Mutating a minibinder against an ArsR/SmtB family transcription factor

The surface covered by this binder was mostly the side of one helix, where a phenylalanine and a histidine lay beside small alanine, serine and threonine side chains, with charged residues around the rim. It belongs to a metalloregulator of the ArsR/SmtB transcription factor family from Pseudomonadota. All structures and binding outcomes here came from computer prediction, and none was measured.

Target sequence: MDKLDTINTLDALAQESRLDIFRLLVEKGPEGLMMGAIGERLGLPHATLSFHLDKLRQSGLIKYEKQGRAAIYRANYDALVGAIRYLSENCCKESHMSCRIEIKDKNCC

Starting binder, 88 residues: SAYREILEEIEEAAETLKDFLERGSKDANDFFEFFVRAILDEAEEEGFSDEEIEEIAILLILMSEAFKLSPKALEEFIRYIRRRRRSQ

Computed backbone of the complex, before any changes:
Amino acid sequence: MDKLDTINTLDALAQESRLDIFRLLVEKGPEGLMMGAIGERLGLPHATLSFHLDKLRQSGLIKYEKQGRAAIYRANYDALVGAIRYLSENCCKESHMSCRIEIKDKNCC
Amino acid sequence: SAYREILEEIEEAAETLKDFLERGSKDANDFFEFFVRAILDEAEEEGFSDEEIEEIAILLILMSEAFKLSPKALEEFIRYIRRRRRSQ
């Protein structure tokens, strides 16, 4: 993940509703949720929800998959991990020290 | 009907724009552009009357002025109206 991708990821999360949506999908895990269920859980109007989901999808933070007539939305953990790695890579390089920030394997979720 | 559903969507969009502006959100112009695009897509699918299209255009113009939004999204909708009239 490069600098521009990291900026786009962070920008998409810097909004209350998009943060709530992302966290909800993270908590749901690999099964994901349909748009209607997300809207019910968060009390978001349809047009507002559609807008936020599109912003999150364009940033790479969520994916959707069509199963029949339904679209299932899921968090994209690799995008989150990639942004965190970019922010933390080369920690303490100028101090001639080695620092590691460990991120759990996505297989946990 | 599809037309009545669009009127309800416009009302909801106005509430969303009001909330964005009250919270100081930077999303208002992007949301309006997204919303106008969605209305255009639906209008192309549904076959609304000229009167219905005009009413929608008036509401979108009023919304843009009320919330001081960029006119860019409206330019695309106006081009759609002009194309529609020429094809009649």

At the start, binder helix 2 laid F31, F34 and F35 across a patch formed by target A47, S50, F51 and D54. Binder D27 and D30 both touched target F51 while forming salt bridges to target R18 and K55, respectively. From binder helix 1, T16 hydrogen bonded to target T48, F20 rested on target H52, and R23 paired with target E16. Binder K26, in the connecting loop, paired with target D11. Each step below mutated the binder, starting from the best design so far.

Step 1. E12L/F20H/D27Y/F35T ranked far worse than the starting design and was dropped. The variant could not be placed on the target with confidence. D27Y removed the charge that had paired with target R18, while F20H and F35T put more polar groups where phenyl rings had met target H52 and A47. Binder E12 had only grazed target P45 and H46. Several of these changes could have hurt, and their effects cannot be separated.

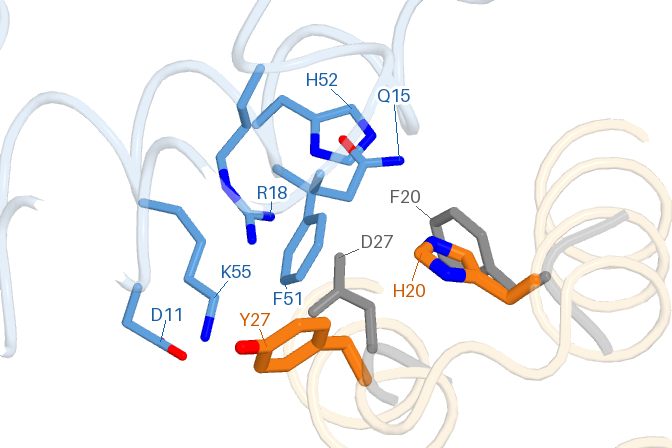
D27Y and F20H overlaid on the earlier pose, with old side chains in gray, new ones in orange, and target residues including R18, F51 and H52 in blue. In every panel, a dashed line is a polar contact in that particular model; the text goes by what most predictions agree on, which may be fewer bonds.

Step 2. F20A gave a poorer predicted binder, so the starting design stayed. The helix 1 ring had rested against target H52, and with only a methyl group in its place no reliable binding mode emerged. Since this was a single mutation, it suggests that the ring helped seat the starting design.

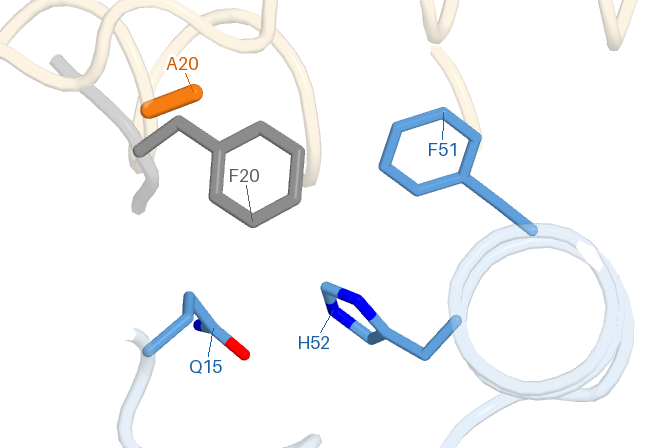
F20A beside target Q15, F51 and H52.

Step 3. E12R/D30K/F35A was computed to be strongly unfavorable and was discarded. Its position on the target was uncertain. D30K put a positive charge where an aspartate had paired with target K55, plausibly turning attraction into repulsion. However, F35A also removed the ring over target A47, and E12R reversed a charge at the edge of the site.

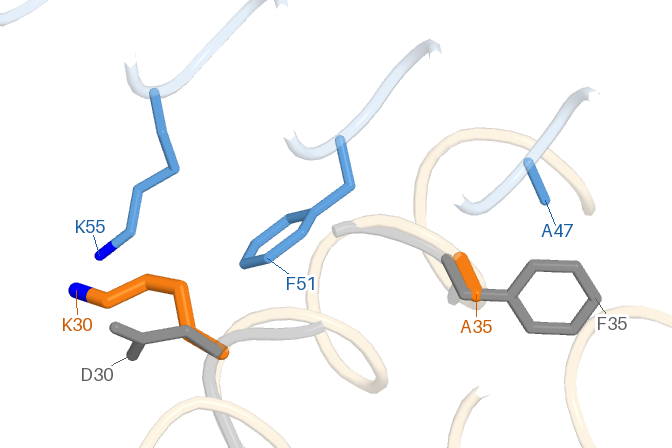
D30K and F35A superimposed on the earlier pose, near target A47, F51 and K55.

Step 4. E12V/F20L/R23H/F31I was predicted to weaken binding greatly, and none of it was kept. Binder F31 had lain against target A47 and F51, and R23 had formed a salt bridge with target E16, but the variant had no dependable pose. Leucine and isoleucine are hydrophobic without offering a flat aromatic face, and histidine is shorter than arginine and usually neutral, so both shape and charge may have mattered.

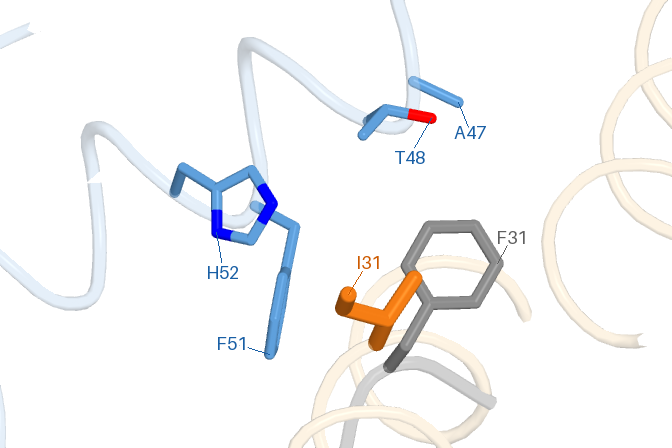
F31I placed on the earlier pose among target A47, T48, F51 and H52.

Step 5. With F20W/F31M/F34L/F35L, the design ranked far worse and was set aside. All four interface phenylalanines were replaced, including binder F34, which had spanned target S50, F51 and D54. Every replacement was hydrophobic, yet no clear complex was predicted. I infer that at least some of these positions depend on side chain shape as well as hydrophobicity.

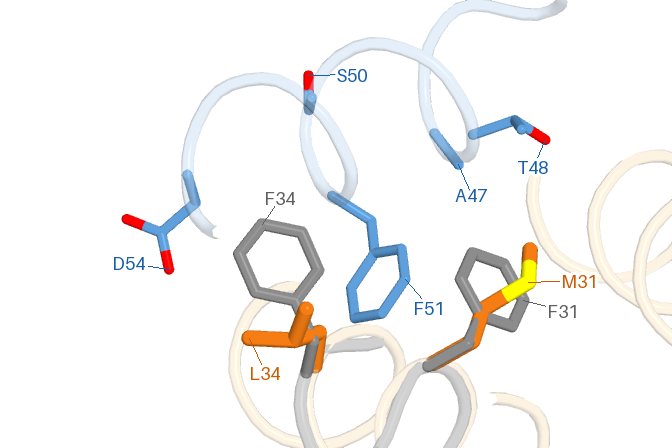
F34L and F31M overlaid on the earlier pose, with target A47, T48, S50, F51 and D54.

Step 6. T16L was computed to be unfavorable, so threonine remained. Binder T16 had both touched target T48 and hydrogen bonded to it. Leucine kept the packing, but its side chain has no hydroxyl and the hydrogen bond disappeared. That loss is the simplest explanation, although the extra bulk may also have fitted poorly.

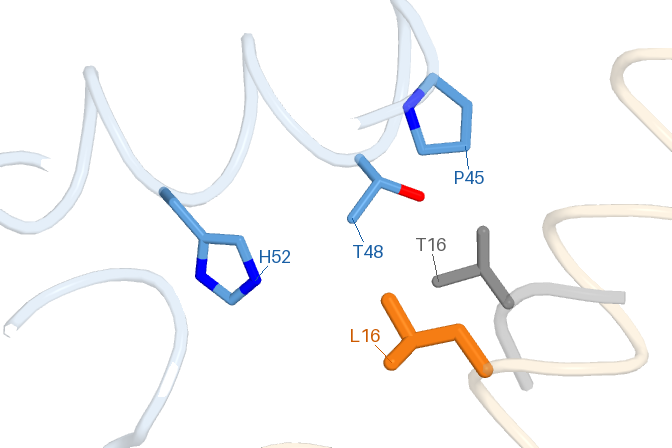
T16L next to target P45, T48 and H52.

Step 7. F20H/R23D/D27P made a much poorer predicted binder and was rejected. No pose could be trusted. R23D put an acid opposite the acidic target E16, and D27P removed the partner of target R18 while introducing a residue that can distort a helix. F20H also changed the ring on target H52, leaving several possible causes.

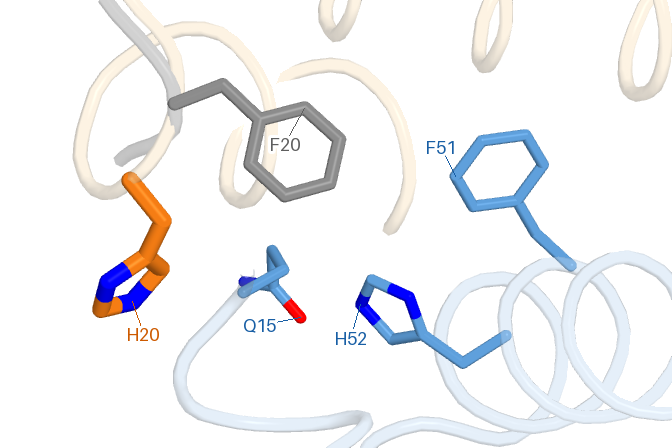
F20H mapped onto the earlier pose beside target Q15, F51 and H52.

Step 8. I58R ranked better than the starting design and became the best design so far. This position in binder helix 3 made no lasting contact with the target as either isoleucine or arginine. Elsewhere, binder D30 gained packing against target K55, already its salt bridge partner. The effect may have been indirect, as the contacts do not show how this mutation helped.

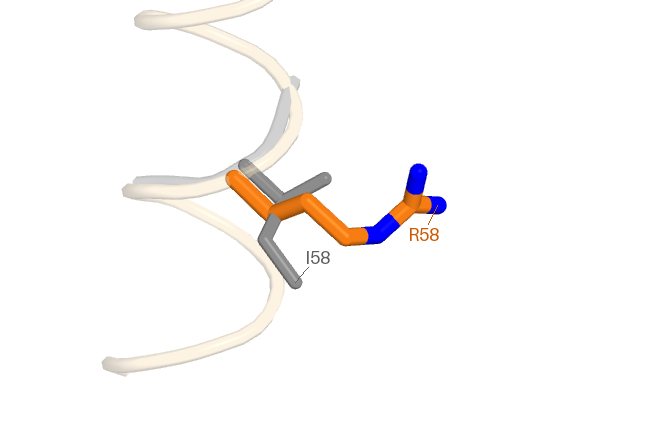
I58R, with no target residue near enough to be drawn.

Step 9. F31I/F34S/F35I was predicted to weaken binding sharply relative to the I58R design and was not kept. It removed all three helix 2 rings that had covered the area around target A47 and F51, and the binder no longer settled into a clear position. Two isoleucines and a small polar serine probably could not supply the same broad packing surface.

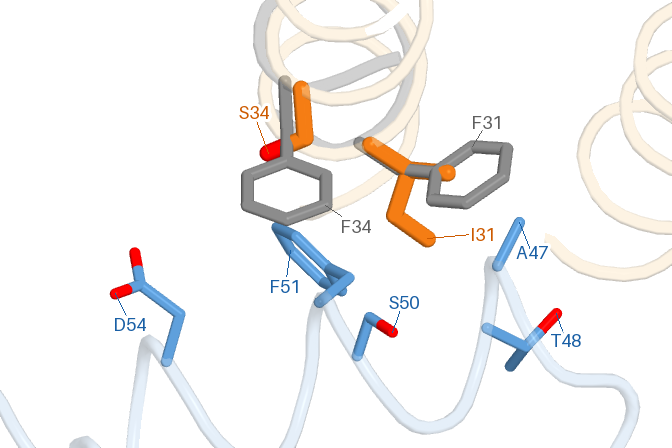
F34S and F31I set on the earlier pose, with target A47, T48, S50, F51 and D54.

Step 10. F34Y ranked about the same as the best design so far and was not adopted. Tyrosine preserved the ring's contacts with target S50, F51 and D54 and added a hydrogen bond to target S50. This partly polar spot evidently had room for a hydroxyl. A new hydrogen bond need not bring a net gain, perhaps because both partners must give up interactions with water.

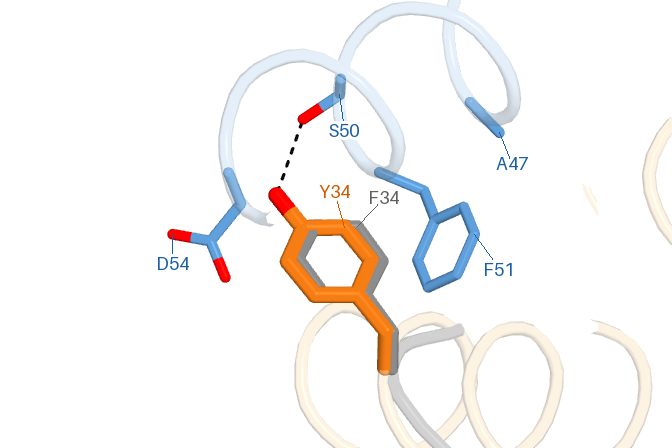
F34Y against target A47, S50, F51 and D54.

Step 11. D19E/A38F/I81V produced a better predicted binder, and all three mutations were carried forward with I58R. Binder A38 had made no stable target contact, whereas F38, a turn along helix 2 from F34 and F35, reached target H46. Binder F31 also gained contact with target T48. Positions 19 in helix 1 and 81 in helix 4 had no lasting target contact before or after. The longer aromatic surface is the likeliest explanation, but A38F was never tried alone.

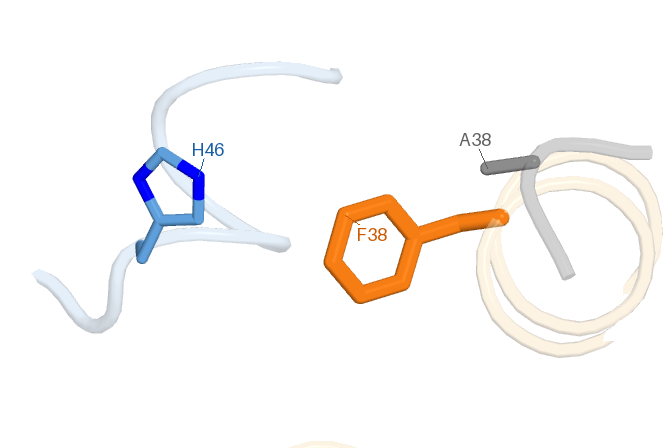
A38F beside target H46.

Step 12. F20Q/D27E/D30Y/F31A was computed to be highly unfavorable, leaving the step 11 design in place. The variant's placement was unreliable. F20Q and F31A removed the rings that had met target H52, T48 and F51, and D30Y gave up the charge facing target K55. D27E kept its charge on a longer side chain, but amid so many changes its own effect could not be read.

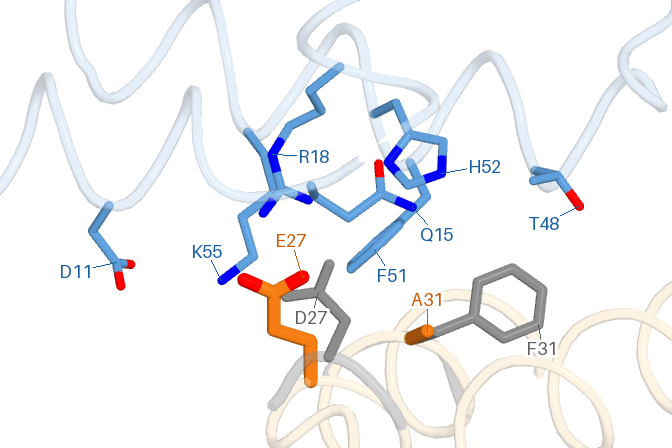
D27E and F31A overlaid on the earlier pose, with target residues including R18, T48 and F51.

Step 13. The K26Q/F34M/F35P variant ranked far worse and was dropped. Binder K26 was by then only brushing target D11, whereas F34 lay on target S50 and F51, and F35 on target A47. No convincing complex remained. The helix 2 mutations seem the likelier cause, since two rings were lost and proline interrupts a helix's backbone hydrogen bonding.

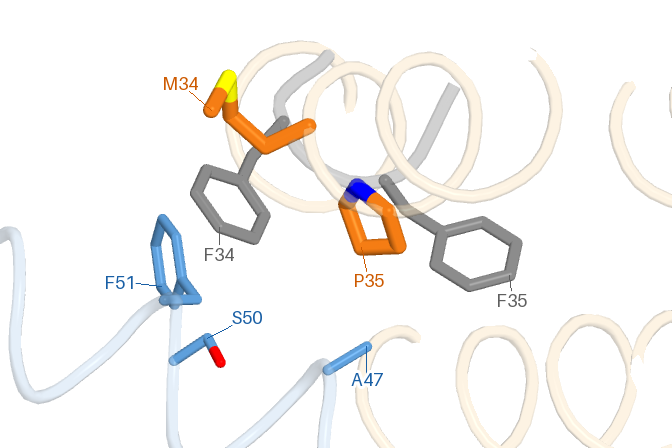
F34M and F35P superimposed on the earlier pose near target A47, S50 and F51.

Step 14. R23L/D30N/F34V was a far poorer predicted binder and went no further. Its pose was doubtful. The first two mutations neutralized the partners of target E16 and K55; asparagine resembles aspartate in shape but cannot form a salt bridge. F34V also replaced the ring on target S50 and F51 with a short, branched side chain that is less suited to helices. Any of these may have contributed.

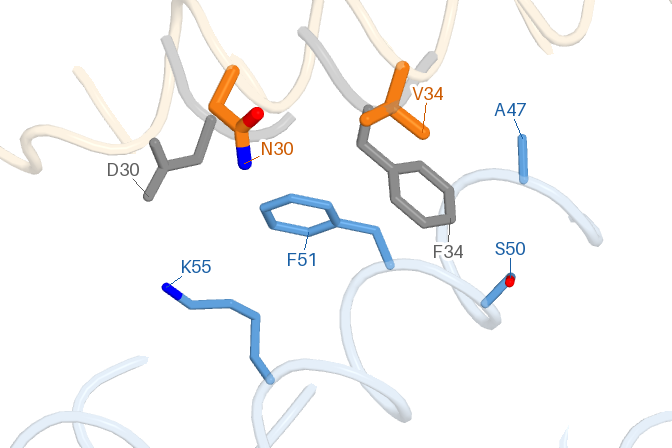
F34V and D30N with target A47, S50, F51 and K55.

Step 15. F31W was predicted to weaken binding severely, so phenylalanine stayed. Binder F31 had sat against target T48 and F51 in the middle of the interface, and this one mutation left the binder without a well defined pose. Being aromatic was not sufficient, possibly because the larger indole did not fit the space occupied by a phenyl ring.

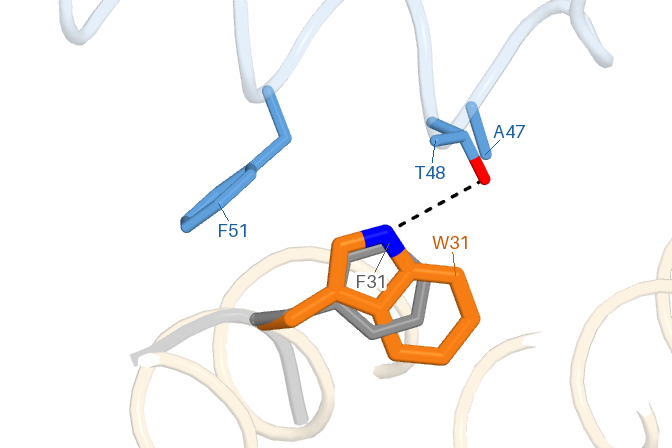
F31W beside target A47, T48 and F51.

Step 16. F31T ranked far worse than the best design so far and was discarded. Again the binding geometry was uncertain. Small, polar threonine probably could not cover target T48 and F51 as the ring had. With both a larger and a smaller residue faring badly as single mutations, binder position 31 appeared to need a close match in size and shape.

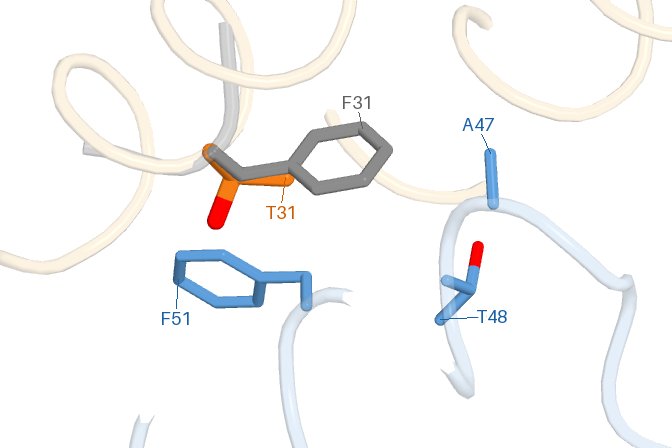
F31T placed on the earlier pose with target A47, T48 and F51.

Step 17. D27Y/D30I/F34V/F38H was computed to be very unfavorable and was not retained. It removed both aspartates that had paired with target R18 and K55, shrank binder position 34, and altered the ring on target H46. No credible pose resulted. Although both aspartates had also touched target F51, more hydrophobic replacements did not rescue this combination, which is consistent with their charges being useful.

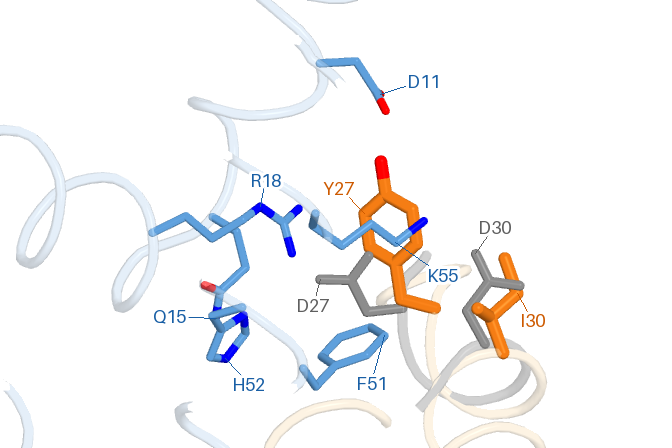
D27Y and D30I overlaid on the earlier pose, with target residues including R18, F51 and K55.

Step 18. A14G/R23K/F34Y/K68L was predicted to strengthen binding, and all four mutations were kept. Binder Y34 retained contact with target S50 and F51, reached target D54, and hydrogen bonded to both the side chain and the backbone of target S50. Binder F38 gained packing on target S50, as did binder T16 on target T48. In contrast, K23 only grazed target E16, where arginine had formed a salt bridge. Binder positions 14 in helix 1 and 68 in helix 3 had no stable target contact in either form. The new hydrogen bonds may have helped, but F34Y alone was neutral in step 10, so the gain cannot be assigned to it.

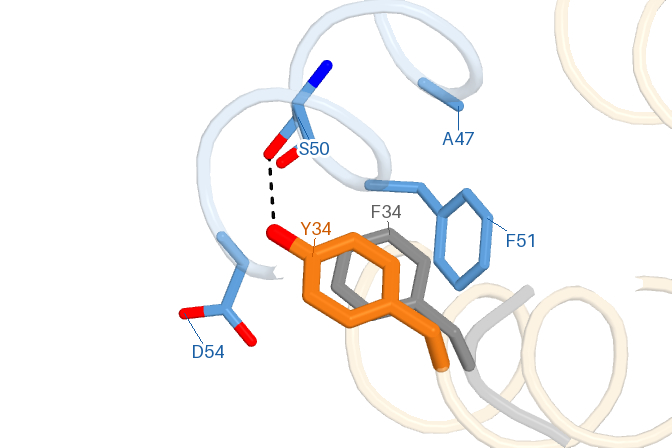
F34Y with target A47, S50, F51 and D54.

The best design overall came from step 18. It carried A14G/D19E/R23K/F34Y/A38F/I58R/K68L/I81V, ranked far better than the start, and had a confidently predicted interface.

Final binder: SAYREILEEIEEAGETLKEFLEKGSKDANDFFEYFVRFILDEAEEEGFSDEEIEEIARLLILMSEAFLLSPKALEEFIRYVRRRRRSQ

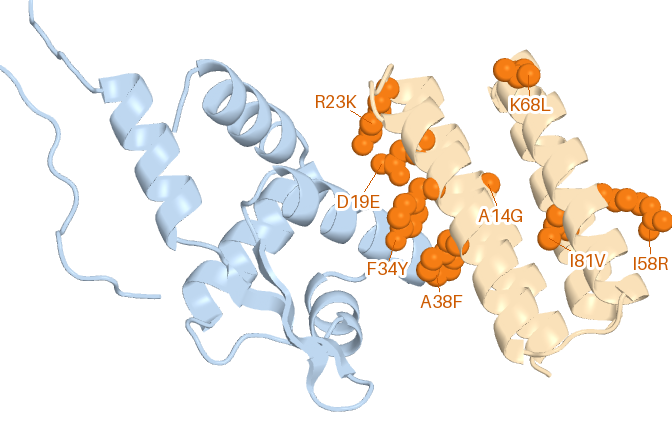
The whole final complex, with the target in pale blue, the binder in pale orange, and side chains that differ from the start as orange spheres.

Against this target, the predictions favored a helix presenting a strip of aromatic rings to the stretch from target H46 to F51. The clearest preference was for phenylalanine at binder position 31, against target T48 and F51. Position 34 accepted phenylalanine or tyrosine, with tyrosine adding hydrogen bonds to target S50. Binder F35 over target A47 and F38 over target H46, A47 and S50 completed the strip, although the evidence for both came only from combined mutations.

Beside the strip, the favored designs kept aspartates at binder positions 27 and 30, opposite target R18 and K55, and a hydrogen bonding threonine at position 16, opposite target T48. Binder F20 was preferred to alanine early on, though its contact with target H52 was not among those of the final interface. The salt bridges from binder positions 23 and 26 seemed less important, since the final design did without them.

The predictions argued most directly against a much larger or smaller side chain at binder position 31, leucine at 16 and alanine at 20. Less directly, they disfavored replacing several rings with aliphatic or small polar residues, removing or reversing the charges at 27 and 30, and putting proline in the binding helix.